# Recognizing a strand and helix surface: a nanobody against a DUF2922 protein

The DUF2922 domain-containing protein of *Lacticaseibacillus* poses a mixed chemical problem. Its site joins a helix rich in aliphatic side chains to a strand carrying hydrophobic residues, neighboring opposite charges and accessible backbone groups. A binder must cover the nonpolar surface while leaving the polar groups either solvated or paired. The structures and binding effects described here are model predictions, and experiments might disagree.

Target sequence: MLGNLVLTFLDSQNKKRNLTIREIPETVDPEAVKALVELITVQNFFGNDDISWYQSAYSAKLVLTTEKIYFSV

Starting nanobody: QVQLVESGGSLVQPGGSLRLSCAASGRTSSDYNMGWFRQAPGKEREFVAAILSQIGVINYADSAKGRFTLSRDNTKNTVYLQMNSLKPDDTAVYYCAAQRYSPVINRESRYDYWGQGTQVTVSS

The two are predicted to dock like this:
Amino acid sequence: MLGNLVLTFLDSQNKKRNLTIREIPETVDPEAVKALVELITVQNFFGNDDISWYQSAYSAKLVLTTEKIYFSV
Amino acid sequence: QVQLVESGGSLVQPGGSLRLSCAASGRTSSDYNMGWFRQAPGKEREFVAAILSQIGVINYADSAKGRFTLSRDNTKNTVYLQMNSLKPDDTAVYYCAAQRYSPVINRESRYDYWGQGTQVTVSS
């Protein structure tokens, strides 16, 4: 089953900012997710002169969606 | 079933520059992570640089930081490796590689598709 990996950061103004990676297996290694989040925070390429967008990690989650079809024509 | 074709390998002098290209073709290449690995004679293949395609995050090996730049042309499904300040230690076969949907982009075992390699030689 595949889901959306949602990475949430705090920017330099302490506001939340998300990055989403689609089609991630539910078996994704949590340590790999933590390493990616760390890589993003240390690069500091994202943002503008006033705001660093991904300054610190806030959360990471895998969002899985299932559908039950009750009717279709 | 992604096919990868590297080009741009050549003989250059120390301190020189070289740009490698890797064109991806086949089923679907827009969501594949792509990167470069290299193998010097008598050594194991090692990570050089890769991009996590969905969000544009790039990871560089320590040996590449500050000298090599990975870039991507999404309209042509092509990644480039600009190599500056080349040293004899950079002599290797450079392989383009692709993987599907992984947060880990710097580990060889995670890559399913590989090109045939292009030789880079740095010598006087």

Numbering runs sequentially along each chain and follows no antibody scheme. Each trial makes one or more swaps in the reference, the best design up to that point.

## CDR3 and the charged strand

At the start, the binder's CDR2 spans the target's strand and helix, while its CDR3 meets target E23, V28 and A32.

Trial 1, L52W/R100S/P103T, is computed to be unfavorable. In the reference, binder L52 rests against target I21 and L36, R100 forms a salt bridge with target E23, and P103 touches target V28. The variant cannot be placed reliably, so the effects of added bulk, lost charge and new polarity remain entangled.

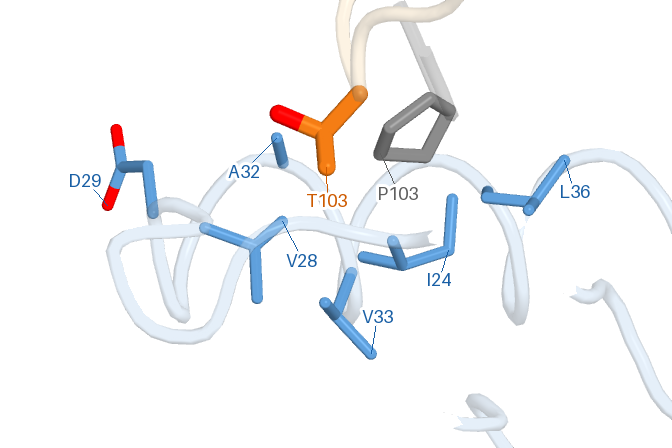
P103T, overlaid on the earlier pose near target V28, A32 and L36, with the old side chain gray, the new one orange and target residues blue. Dashes in these pictures mark polar contacts in a single prediction; some don't hold up in repeat predictions, and the text doesn't count them.

In trial 2, Y101N increases predicted affinity. The binder's tyrosine lies against target E23 and hydrogen bonds to it, whereas the asparagine bonds to the backbone of target R22. A short amide may suit the strand's main chain better than a large ring suits its charged surface. Y101N enters the reference.

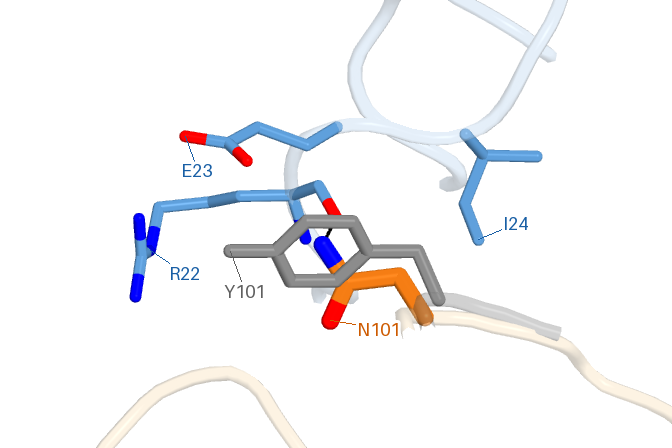
Y101N beside target R22, E23 and I24.

## CDR2 on the helix, CDR1 at the strand

Trial 3, N59Y, gives a poorer predicted binder. Either side chain contacts target L39, but with tyrosine the backbone of binder I58 loses its hydrogen bond to target Q43. Accommodating the ring may shift this stretch of CDR2.

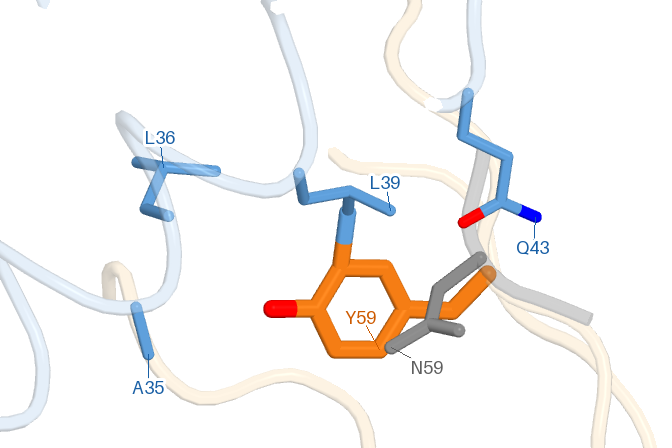
N59Y near target A35, L36, L39 and Q43.

With D31E in trial 4, predicted binding is essentially unchanged, and D31 stays. Both acids form a salt bridge with target R22 and lie near the like charge of target E23. The extra methylene apparently leaves attraction and repulsion in the same balance.

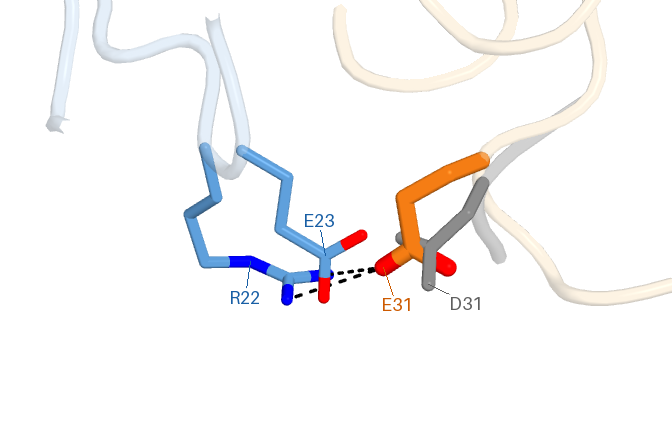
D31E beside target R22 and E23.

Trial 5, V57T, is disfavored by the calculation. Binder V57 nestles against target L39, I40 and F46, and threonine keeps L39 and I40 but loses F46. The two side chains have similar shapes, so the likely cost is a hydroxyl replacing a methyl in a nonpolar setting.

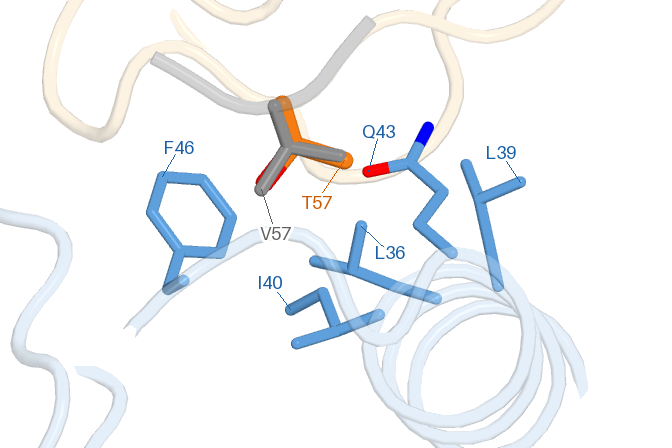
V57T among target L39, I40 and F46.

## The hydrophobic patch between strand and helix

In trial 6, P103F increases predicted affinity greatly. In the current reference, binder P103 reaches only target V28 and L36. Phenylalanine keeps these and adds L5, I24, A32 and V33, probably burying nonpolar surface that proline leaves uncovered. Binder N101 also moves its hydrogen bond from the backbone of target R22 to that of E23, and settles against P25. The swap is carried forward.

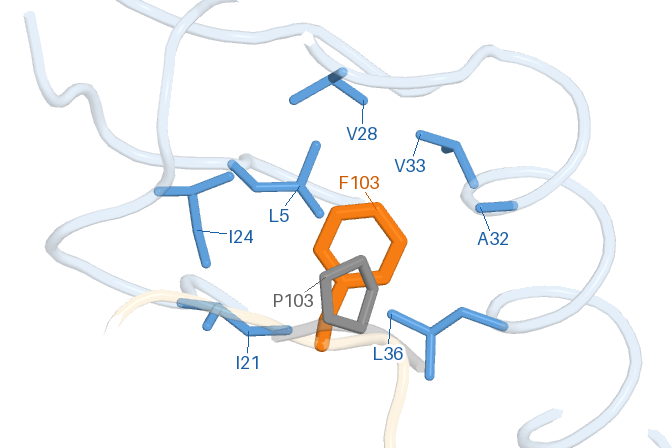
P103F amid target L5, I24, V28, A32, V33 and L36.

Trial 7, N59M/R100K/F103I, is computed to be favorable. Binder M59 only grazes target L39, and K100 gives up the salt bridge to target E23 without finding a stable partner. Binder I103 occupies the same patch as phenylalanine, trading target I24 for I21. These contacts do not readily explain the gain, and no single swap can be credited. All three enter the reference.

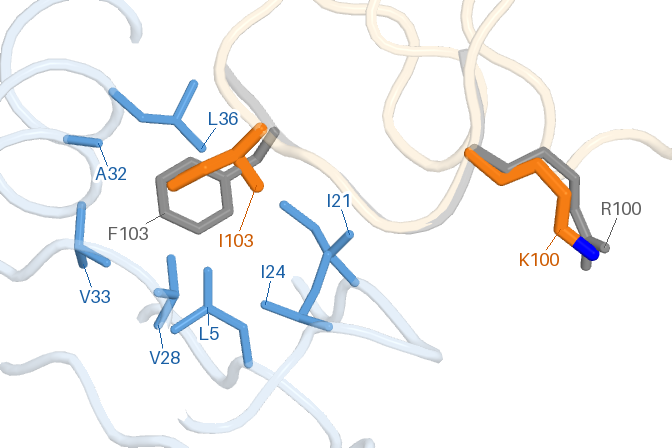
F103I and R100K, with target L5, I21, I24, V28 and L36.

## Where CDR2 and CDR3 meet the target

Predicted binding is sharply reduced in trial 8, D31E/L52Y/N101W. Binder E31 has no lasting hold on target R22, while Y52 contacts target L36, by now the leucine's only partner. W101 abandons the bond to the target's E23 backbone and lies against I21 and I24. Binder I55 gains target L36, but I103 loses target L5 and I21. Since D31E alone was neutral earlier, the aromatic swaps are the likelier cause, perhaps by crowding I103.

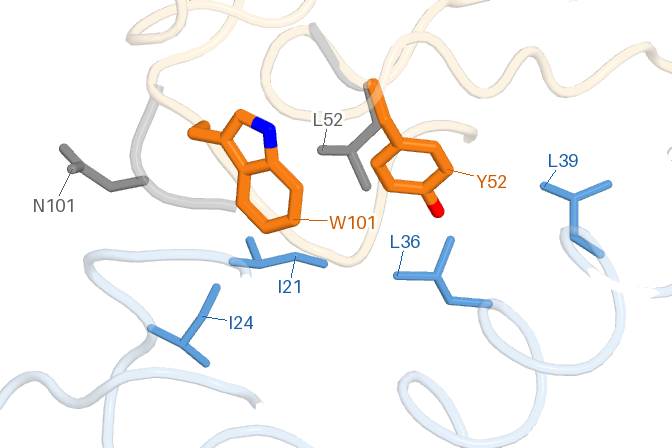
N101W and L52Y near target I21, I24, L36 and L39, with the old binder overlaid on the new pose.

Trial 9, L52I/N101D/S102I, yields a much poorer predicted binder. Binder I52 still meets target L36, but D101 replaces the backbone hydrogen bond with a negative charge near target E23, and I102 loses serine's light touch on target I24. The bond from binder I58 to target Q43 also goes, as does the contact of I103 with target I21. Charge repulsion plausibly contributes, although this trial does not isolate it.

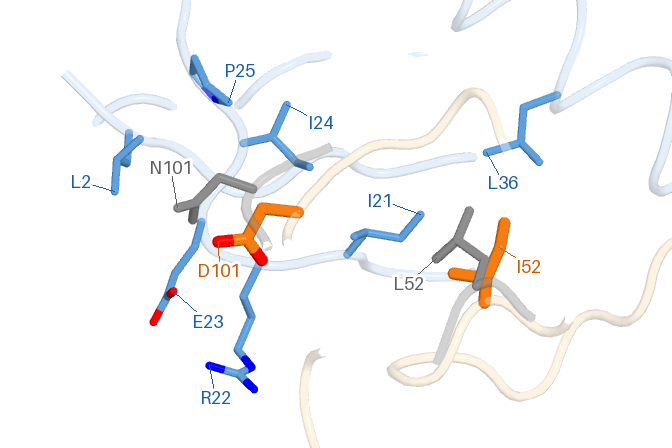
N101D and L52I, with target I21, E23, P25 and L36.

Trial 10, I58R, leaves predicted binding about the same, and the reference keeps I58. This binder position bonds to target Q43 through its backbone, which arginine also does. That probably explains why so different a side chain is tolerated.

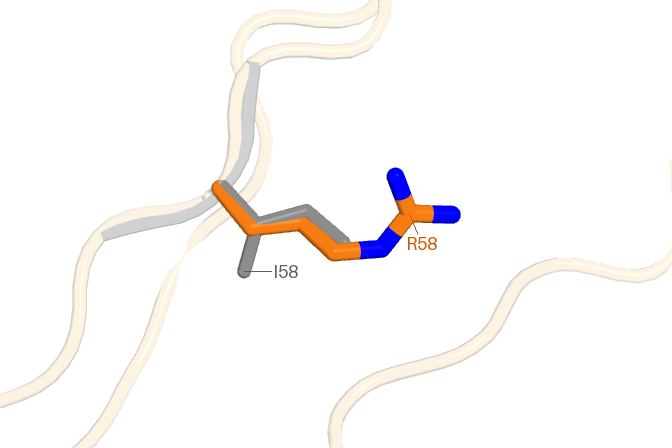
I58R, with no target residue close enough to be drawn.

Predicted affinity decreases with N101Q in trial 11. Binder N101 bonds to the backbone of target E23 and leans on P25, whereas glutamine only brushes I21, R22 and E23. The amide is the same, so the added methylene presumably carries it out of hydrogen-bonding position.

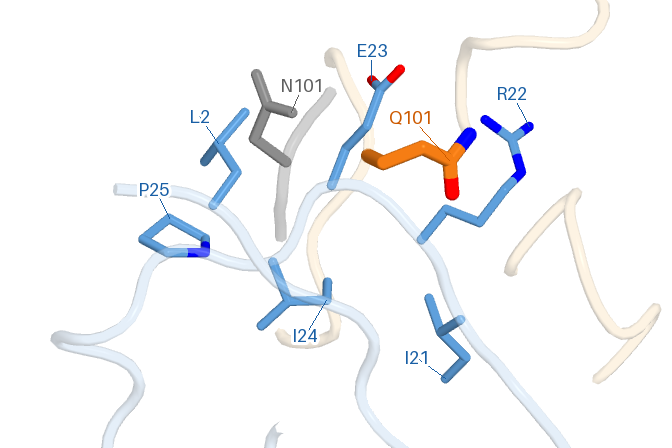
N101Q along target I21, R22, E23 and P25.

## The nonpolar surface around target L36

Trial 12, I103Y, is computed to be unfavorable. Tyrosine keeps much of the patch, adds target I24 and bonds to the backbone of target D29, but loses I21 and L36. Binder N101 meanwhile shifts from the backbone of target E23 to its side chain and leaves P25. The new hydrogen bond apparently does not repay these rearrangements.

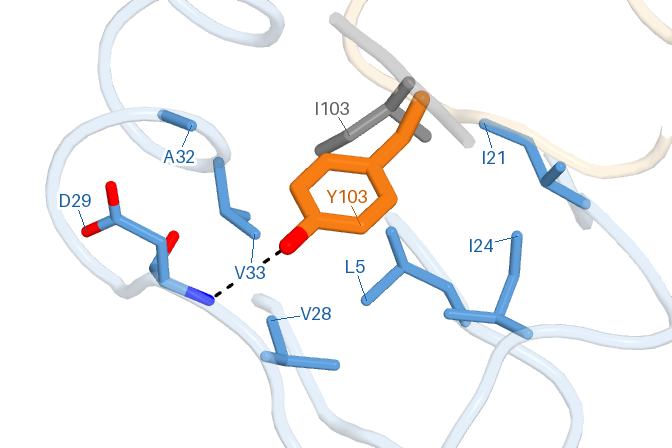
I103Y among target L5, I24, V28, D29, A32 and V33.

The calculation strongly disfavors L52K in trial 13. Binder L52 sits against target L36, and with lysine no dependable bound arrangement emerges. A charge here would probably have to shed water with no compensating partner.

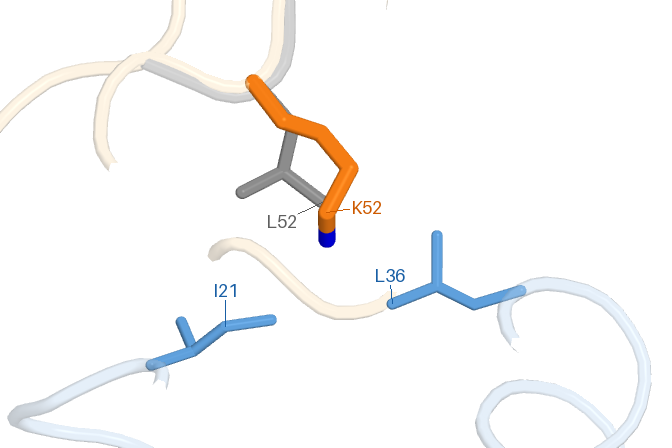
L52K, overlaid on the earlier pose beside target I21 and L36.

In trial 14, I103T lowers predicted affinity steeply. Isoleucine contacts target L5, I21, V28, A32, V33 and L36, while the threonine variant's placement is too uncertain to assign contacts. Both residues are beta-branched, which suggests that branching cannot substitute for nonpolar bulk.

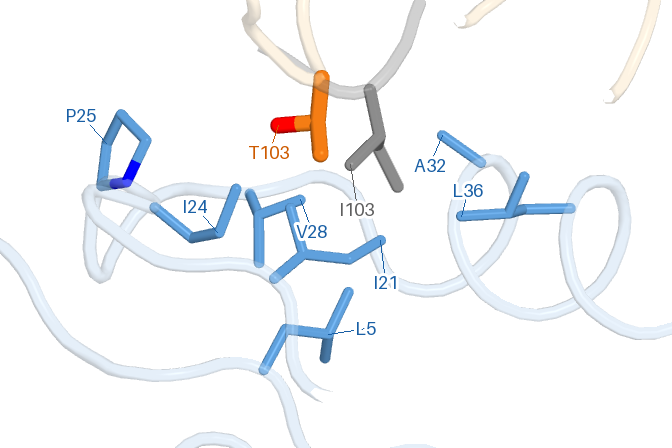
I103T with target L5, I21, V28, A32 and L36.

Trial 15, I103N, produces a far poorer predicted binder, again without a trustworthy model of the complex. Asparagine puts an amide where isoleucine meets target hydrocarbon. The residue that suits binder position 101 thus appears mismatched only two positions along the loop.

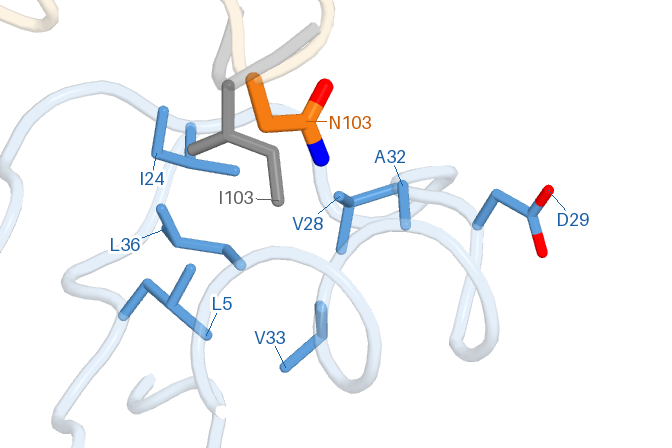
I103N, overlaid on the earlier pose near target L5, V28, A32, V33 and L36.

With L52I in trial 16, predicted binding is effectively unchanged, so L52 is retained. The isomer preserves the contact with target L36, although binder I103 loses target I21. Either aliphatic shape seems acceptable, which points to the other swaps, or their combination with this one, as the source of the loss in trial 9.

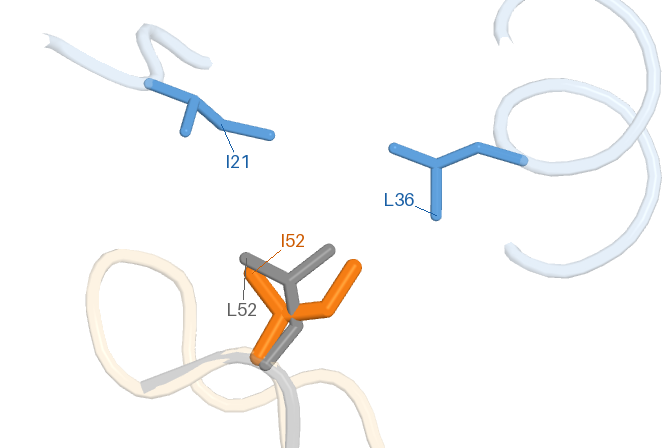
L52I beside target I21 and L36.

## Loop contacts along the strand

Trial 17, S102L, is computed to be strongly unfavorable. Binder S102 just skims target I24, and leucine finds no persistent contact. Its neighbors change too: N101 exchanges the backbone of target E23 for the side chain and leaves P25, while I103 loses target I21. A small residue at 102 may allow the loop shape that positions both, a reading consistent with trial 9, which includes S102I.

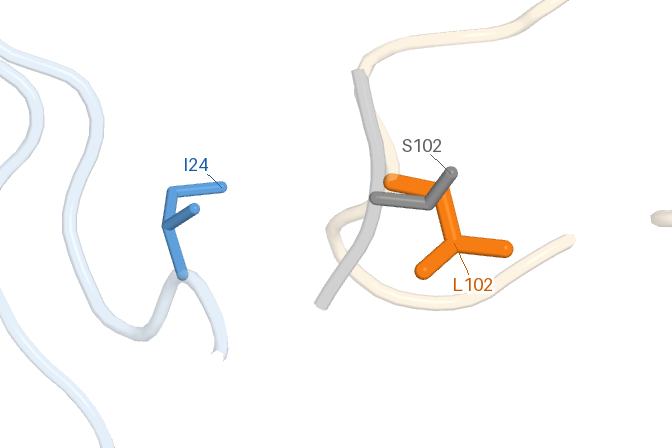
S102L next to target I24.

In trial 18, S30E/Q54T/V57Y, predicted binding is greatly reduced. In the reference, binder S30 makes glancing contact with target R22, Q54 lies along target I21 and R22 and bonds to the R22 backbone, and V57 meets target L39, I40 and F46. The variant has no reliable binding mode. Threonine may be too short for the bond, or tyrosine too large for the valine's place, but the swaps cannot be separated.

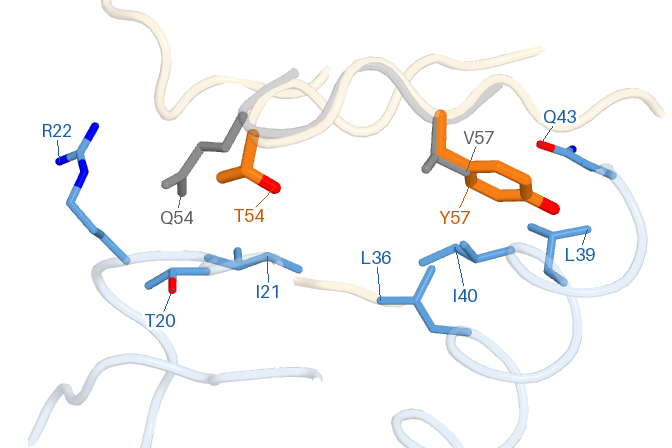
V57Y and Q54T, overlaid on the earlier pose near target I21, R22, L39 and I40.

## The interface as a whole

The best design is the reference established in trial 7. It carries N59M/R100K/Y101N/P103I and is a far better predicted binder than the starting nanobody, with a confidently modelled interface.

Final nanobody: QVQLVESGGSLVQPGGSLRLSCAASGRTSSDYNMGWFRQAPGKEREFVAAILSQIGVIMYADSAKGRFTLSRDNTKNTVYLQMNSLKPDDTAVYYCAAQKNSIVINRESRYDYWGQGTQVTVSS

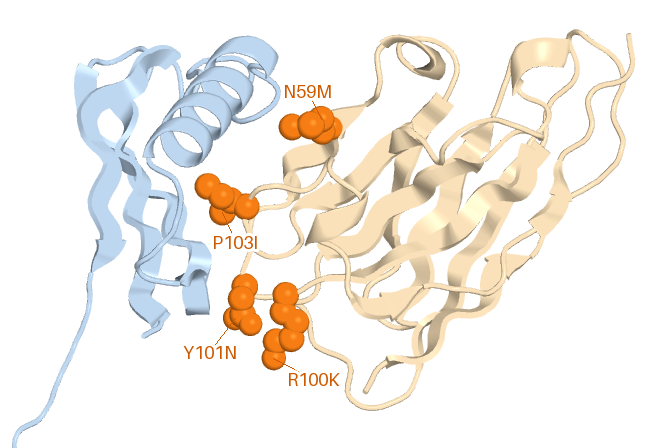
The final complex, with the target pale blue, the binder pale orange and side chains that differ from the start as orange spheres.

The predictions favor a substantial hydrophobic side chain, isoleucine or phenylalanine, at binder position 103 between the target's strand and helix. Tyrosine does less well than isoleucine, and small polar residues do far worse. Nearby, they favor asparagine at 101, paired with the strand backbone, and serine at 102 over a bulky aliphatic residue. A longer amide or a tyrosine at 101 is disfavored, and an acid there is suspect because of target E23.

In CDR2, the favored design has leucine at 52, with isoleucine tolerated, and valine at 57 against the helix and target F46. It retains Q54 and I55 along the strand, though neither is varied alone, and the backbone bond from position 58 to target Q43. Binder positions 31 and 58 accept the single swaps tried, and the salt bridge from position 100 appears dispensable. The calculations argue against charge or polarity facing the nonpolar patches, and against added bulk that pulls neighboring residues away from their backbone hydrogen bonds.